Redesigning a nanobody against 2,3,4,5-tetrahydropyridine-2,6-dicarboxylate N-succinyltransferase

The target is this enzyme from unclassified Acidobacteriota, possibly just one domain of it: MHLSAGSQIGGVLEPVGALPVIVEDDVLIGGNCGLYEGTVLKQRAMIGAGTILTGSTPLYDLVRGEVYRMEGDAPLVIPSDVVVVPGSRAIAAGQGKQWDISIYTPVIKYRDSKTGLSIRLEELLR

The starting nanobody is: QVQLQESGGGSVQAGGSLKLSCAASGRPLSLLTVGWFRQAPGQDREFVATIATNGWTHYADSVKGRFTISRDNAKNTGYLQMNSLKPEDTAVYYCAAVRPGGTISVRADLYWGQGTQVTVSS

Computed backbone of the complex, before any changes:
Amino acid sequence: MHLSAGSQIGGVLEPVGALPVIVEDDVLIGGNCGLYEGTVLKQRAMIGAGTILTGSTPLYDLVRGEVYRMEGDAPLVIPSDVVVVPGSRAIAAGQGKQWDISIYTPVIKYRDSKTGLSIRLEELLR
Amino acid sequence: QVQLQESGGGSVQAGGSLKLSCAASGRPLSLLTVGWFRQAPGQDREFVATIATNGWTHYADSVKGRFTISRDNAKNTGYLQMNSLKPEDTAVYYCAAVRPGGTISVRADLYWGQGTQVTVSS
Repeated sequence: MHLSAGSQIGGVLEPVGALPVIVEDDVLIGGNCGLYEGTVLKQRAMIGAGTILTGSTPLYDLVRGEVYRMEGDAPLVIPSDVVVVPGSRAIAAGQGKQWDISIYTPVIKYRDSKTGLSIRLEELLR
Repeated sequence: QVQLQESGGGSVQAGGSLKLSCAASGRPLSLLTVGWFRQAPGQDREFVATIATNGWTHYADSVKGRFTISRDNAKNTGYLQMNSLKPEDTAVYYCAAVRPGGTISVRADLYWGQGTQVTVSS
């Protein structure tokens, strides 16, 4: 695991039953990230600067067209070999829709650990 | 303050099974997230498995389907059942623990046991 400046993993006293943060091997975490309780980062995942991961925020996979979220007692799982960056989603109803407001959500922008992707990841982590 | 002591290591032929134990003292294990890590000679310590205080479990891909983490809160002891062992499972196995909601990672500030040797011969 490589944790860049300004990034935080956990840091709040949690009640009994709180899910951990799990960070598997060779994960890279960019600057000013927050990784909070109820998230699992599988091996070689790369977290772009400014990314916030919580159990309550859905993760949009732009490569496979899937949405991942915490379900019941299972934490949010960030798959291996993905690149996660900050994104946003439009609010679909109510006052948020009328004001045309979007809300932060993390997104999987790339998959696989190709050599070219590794070079771009150094740029993304900065 | 938490103290952890592993036991149950040893030598076994490939395809065999072993069950590791992690006896805890100082705090109830029911109030801790428990993990197992391993370190083969000349390699970095790596994640194996964890069990959260609510019973949720997670495994490294290399052991998934073969290893089962569990605990017995009445005995204040965690366990790692290792089946279908392979020579590449040969390592010192470490029990680890952290507060609920804490971080399970080789680089986190964990309570660590002393380790128990597992050797799998082909």

Numbering runs sequentially along each chain, not by an antibody scheme. The site centres on the target strand V21, I22 and V23, with V40 and surrounding loops. The binder's CDR3 pairs backbone to backbone with that strand, CDR2 rests on target I22 and V40, and framework D61 forms a salt bridge with target K42.

All structures and binding outcomes here are computed, and none has been measured. Each design mutates the working design, the best so far, and is compared with it.

Q: Does Y59N+I104R loosen the binder's hold on the target?

A: Yes, the predicted hold is much weaker, and no reliable pose emerges. Binder Y59 only grazes the target, whereas I104 hydrogen-bonds through its backbone to target V21 and V23 and leans on I22. A charge may suit that greasy strand poorly, though neither mutation is tested alone.

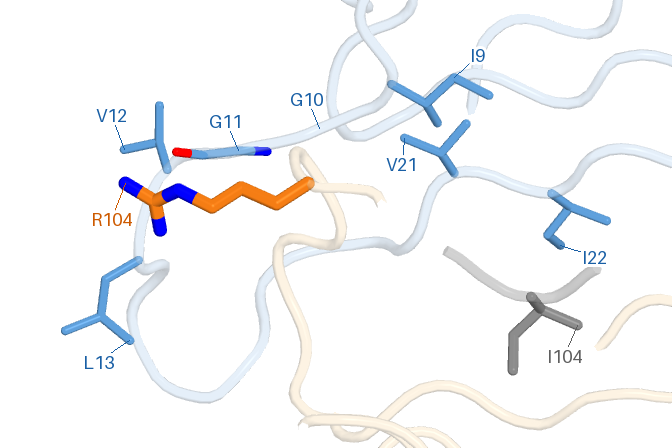
I104R is laid onto the earlier pose near target I9, V21 and I22, with the old side chain gray, the new one orange and target residues blue. Each close-up shows one of several predicted models, with close polar atoms joined by dashes; the discussion ignores those that don't recur across predictions.

Q: Would G101A+T103S bind better or worse than the working design?

A: Far worse, in prediction, with no dependable placement. Binder G101 only brushes the target, while T103 rests against target I9. Serine lacks threonine's methyl group, so lost nonpolar contact is a possible cause.

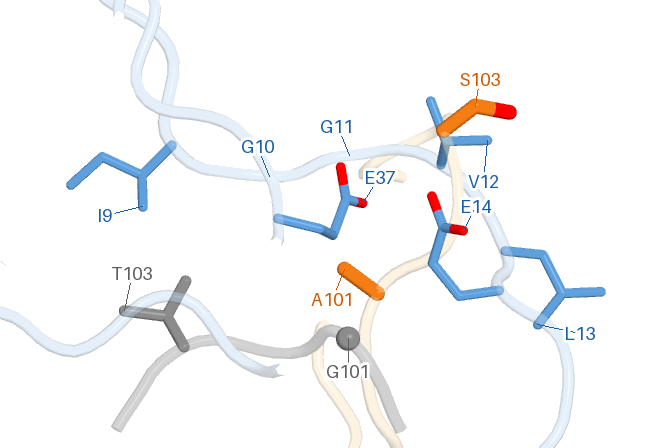
G101A+T103S is laid onto the earlier pose near target I9, G11 and E14.

Q: What's the verdict on R99D+G102Y?

A: Strongly unfavourable: predicted binding is much weaker and the pose uncertain. Binder R99 lies loosely by target E14, which could repel an aspartate. Binder G102 makes a backbone hydrogen bond with target V21, in a geometry that may need glycine.

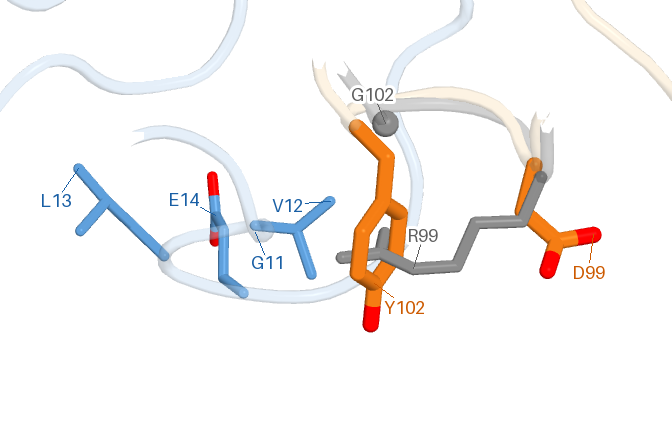
R99D+G102Y is shown near target G11, L13 and E14.

Q: How does G101Y+G102A rate for binding?

A: Very harmful, most likely, as the model cannot settle on a pose. Both CDR3 glycines gain side chains, which could crowd the approach to target V21 or restrict the loop's bend.

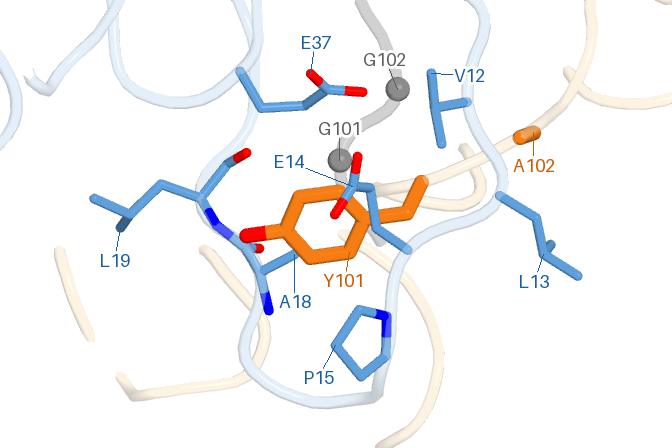
G101Y+G102A is laid onto the earlier pose near target E14, L19 and E37.

Q: Would T33I+G101E help or hurt the interaction?

A: Hurt, and badly, the prediction says, leaving no trustworthy pose. Binder T33, in CDR1, sits against target P20 and may lack room to grow. The glutamate would lie near target E37, but the two effects cannot be separated.

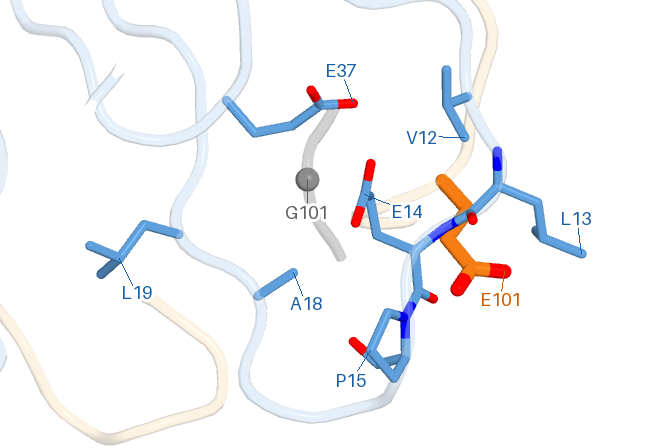
G101E is laid onto the earlier pose near target E14, L19 and E37.

Q: Does G101Y+R107Q reduce the binder's grip?

A: Yes, the computed grip falls sharply, and the placement is unresolved. Binder R107 touches target M1 and hydrogen-bonds to its backbone. Glutamine could also donate such a bond, so suspicion leans toward the bulky ring at 101.

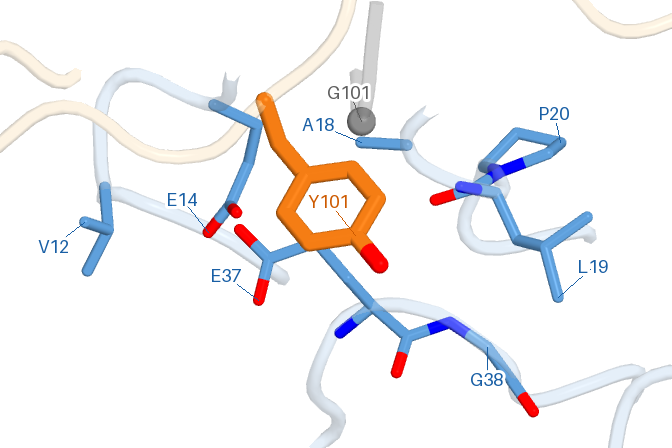
G101Y is laid onto the earlier pose near target A18, P20 and E37.

Q: Would T50V+I104F bind better or worse?

A: Better, by prediction, and it becomes the working design. Binder F104 keeps the backbone bonds to target V21 and V23, yet binder positions 50, 58 and 104 all ease away from target I22. Both new side chains are nonpolar like the strand, but the contacts do not explain the gain.

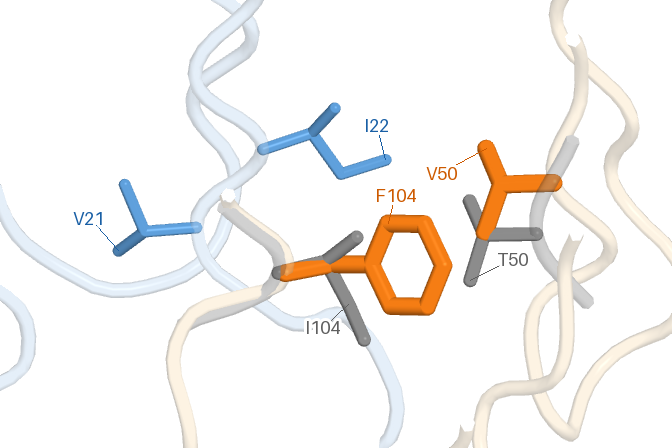
T50V+I104F is shown beside target V21 and I22.

Q: What's the verdict on T33F+T103W?

A: Very unfavourable, with far weaker computed binding and no credible pose. Binder T33 fits against target P20, and T103 against target I9 and V21. Large rings probably overfill one or both spots.

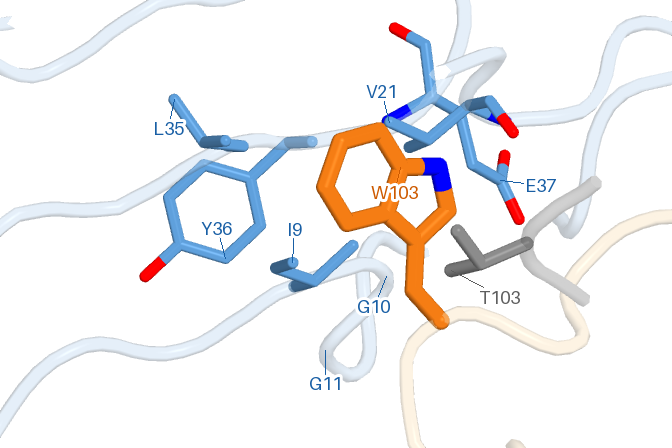
T103W is laid onto the earlier pose near target I9, V21 and Y36.

Q: How does A52W+T53L rate?

A: Severely harmful, most likely. Binder A52 only skims target L19 and P20, while tryptophan spreads over both and reaches I22, V40 and P75. Binder L53 meets target G17 but loses threonine's hydrogen bond to the target A18 backbone. Broader contact evidently need not mean a better fit.

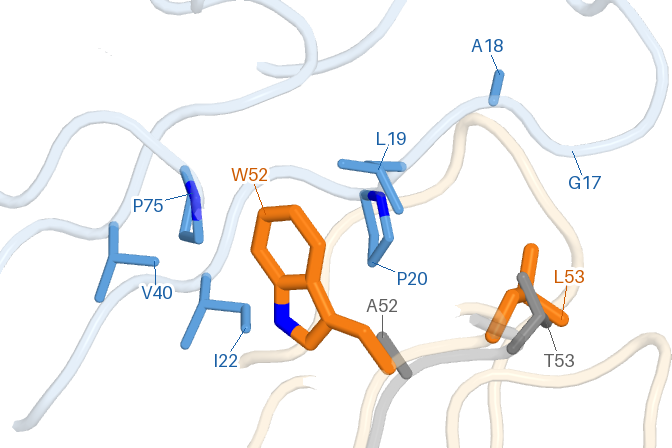
A52W+T53L is shown among target A18, L19, P20 and I22.

Q: Would G101D+F104Y help or hurt?

A: Neither, really: predicted binding is about the same, so the working design stays. Binder D101 remains in light contact, now near target E37. Binder Y104 keeps the strand bonds and, along with H58, regains target I22, while binder T103 loses target V21. These shifts may cancel.

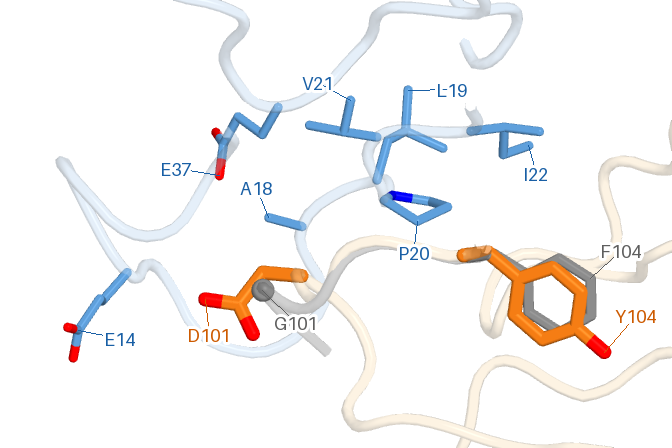
G101D+F104Y is shown near target V21, I22 and E37.

Q: Does W56Y+T103V weaken the hold?

A: No, the predicted hold becomes firmer, and both mutations carry forward. Binder Y56 keeps target A74 and P75 and trades V40 for L19. Binder V103 keeps target I9 but leaves V21. Valine has threonine's shape without the hydroxyl, which may suit I9, though the credit is shared.

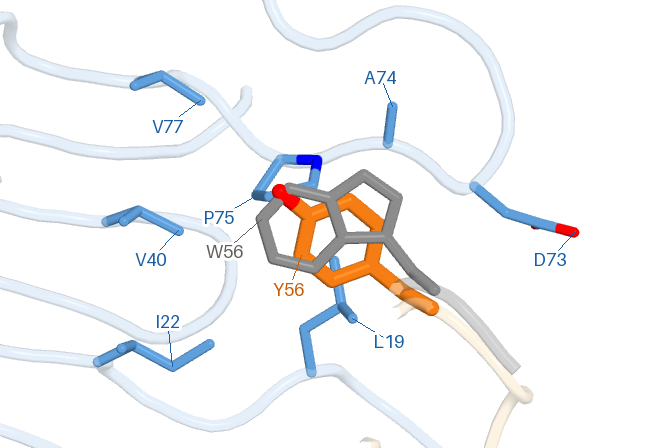
W56Y is shown with target L19, V40, A74 and P75.

Q: Would H58Y+G102Y bind better or worse?

A: Much worse, as modelled. Binder Y58 keeps histidine's hydrogen bond to target E24 and adds one to K42, and binder S105 bonds to the target V23 backbone. But binder Y102, now against target G11, loses the backbone bond to V21, and binder F47 loses its bond to target D25. Disrupted strand pairing seems the likelier cause.

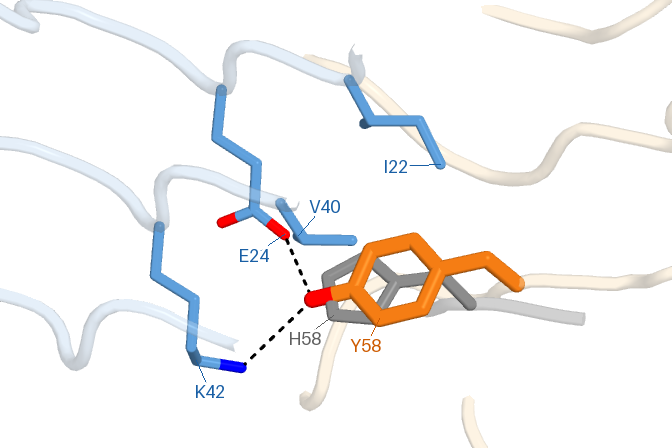
H58Y is shown with target I22, E24, V40 and K42.

Q: What's the verdict on H58F+R107Y?

A: Unfavourable, with weaker predicted binding. Binder F58 still covers target I22, V40 and K42 but cannot hydrogen-bond to E24. That loss may outweigh new bonds from binder Y107 and S105 to the backbone of target M1 and V23.

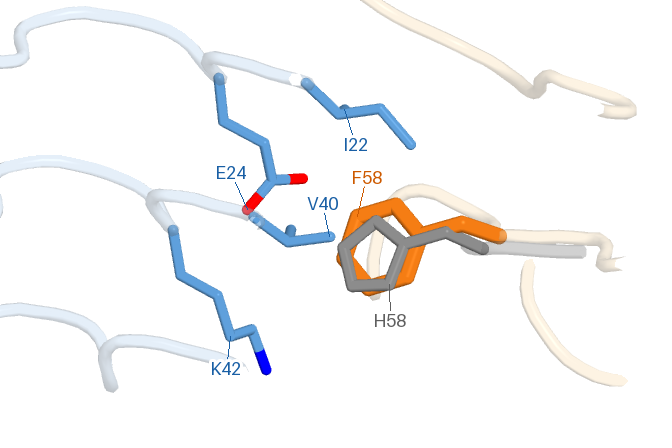
H58F is shown with target I22, E24, V40 and K42.

Q: How does Y59K+S105F rate?

A: Neutral, most likely, and it is not kept. Binder K59, like the tyrosine, hardly reaches target E24. Binder F105 adds target M1 to serine's contact with V23, without evident benefit.

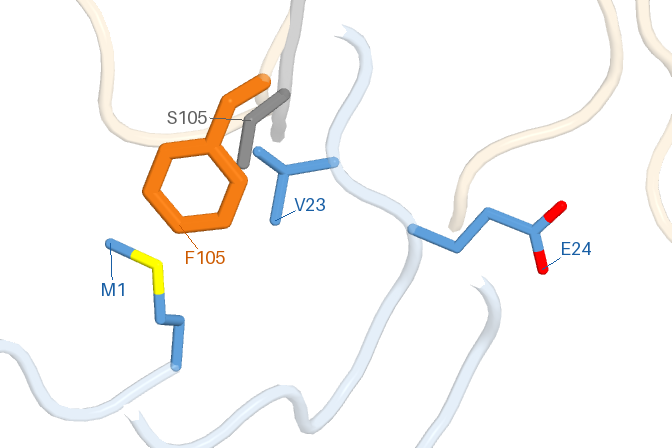
S105F is shown beside target M1, V23 and E24.

Q: Would Y56L+R107L help or hurt?

A: Hurt, according to the prediction. Binder L56 keeps target L19 and picks up D73 but gives up A74 and P75, a patch that may prefer a flat ring. Binder L107 still touches target M1. New hydrogen bonds from binder H58 and Y59 to target K42 apparently do not compensate.

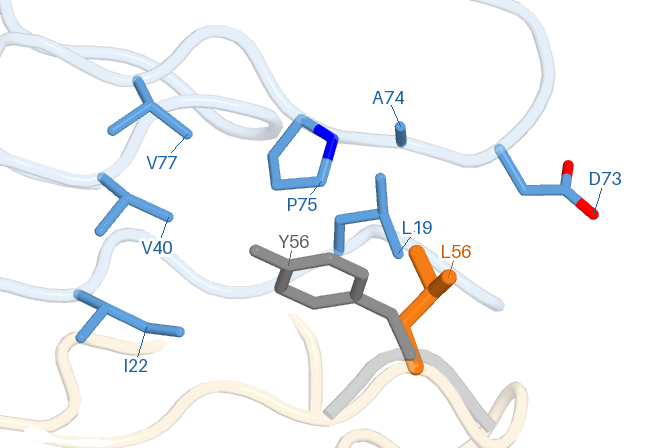
Y56L is shown with target L19, D73, A74 and P75.

Q: Does N54Y+G101P reduce the hold?

A: Yes, the expected hold drops steeply, and no pose is convincing. In the working design, binder N54 lies against target L19, and G101 makes a backbone hydrogen bond with target G11. Proline lacks an amide hydrogen and stiffens the loop, which could break that pairing, although the tyrosine may contribute.

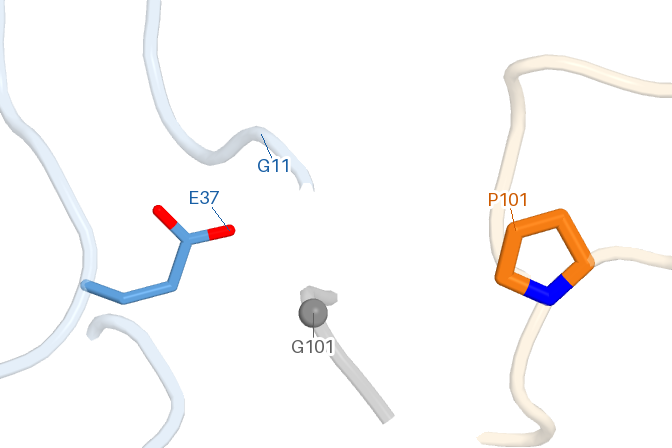
G101P is laid onto the earlier pose near target G11 and E37.

Q: Would G101A+R107N bind better or worse?

A: Better, in the model, and both mutations are kept. Binder A101 retains the backbone bond with target G11 and adds one to E14. Binder N107 swaps arginine's side-on contact with target M1 for a hydrogen bond to its backbone. Nearby, binder R99 bonds to target G11, while binder N54 and Y56 reach target G17 and I22. G101A fared badly alongside T103S, so its effect seems to depend on its partner mutation or the surrounding sequence.

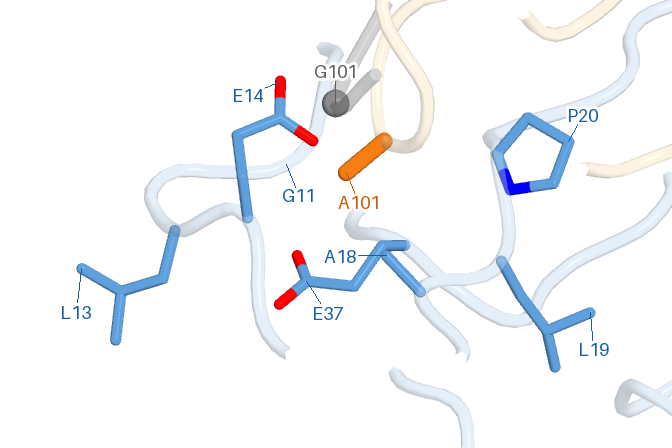
G101A is shown near target G11, E14 and E37.

The best design overall carries T50V+W56Y+G101A+T103V+I104F+R107N. It has a confidently modelled interface and is predicted to bind far better than the start: QVQLQESGGGSVQAGGSLKLSCAASGRPLSLLTVGWFRQAPGQDREFVAVIATNGYTHYADSVKGRFTISRDNAKNTGYLQMNSLKPEDTAVYYCAAVRPAGVFSVNADLYWGQGTQVTVSS

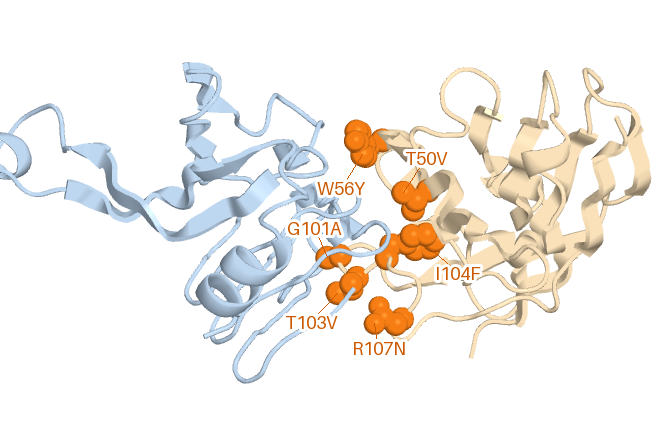
The final complex shows the target in pale blue, the binder in pale orange and the side chains that differ from the start as orange spheres.

What does this target want? Since mutations come in pairs, these preferences are inferences. The predictions favor a CDR3 whose backbone pairs with target V21 and V23, with glycine at binder 102 and an uncharged, largely nonpolar side chain at 104. They favor a small residue at 101, a compact valine at 103 against target I9, and asparagine at 107 bonding to target M1.

Elsewhere on the binder, they favor valine at 50 by target I22, an aromatic ring at 56 over target A74 and P75, and histidine at 58 bonding to target E24. Binder T53 keeps its bond to target A18, while D61 and R99 form salt bridges with target K42 and E14. Designs fare poorly with added bulk at binder 33, 52 or 103, tyrosine or proline at 101, or either replacement tried for G102.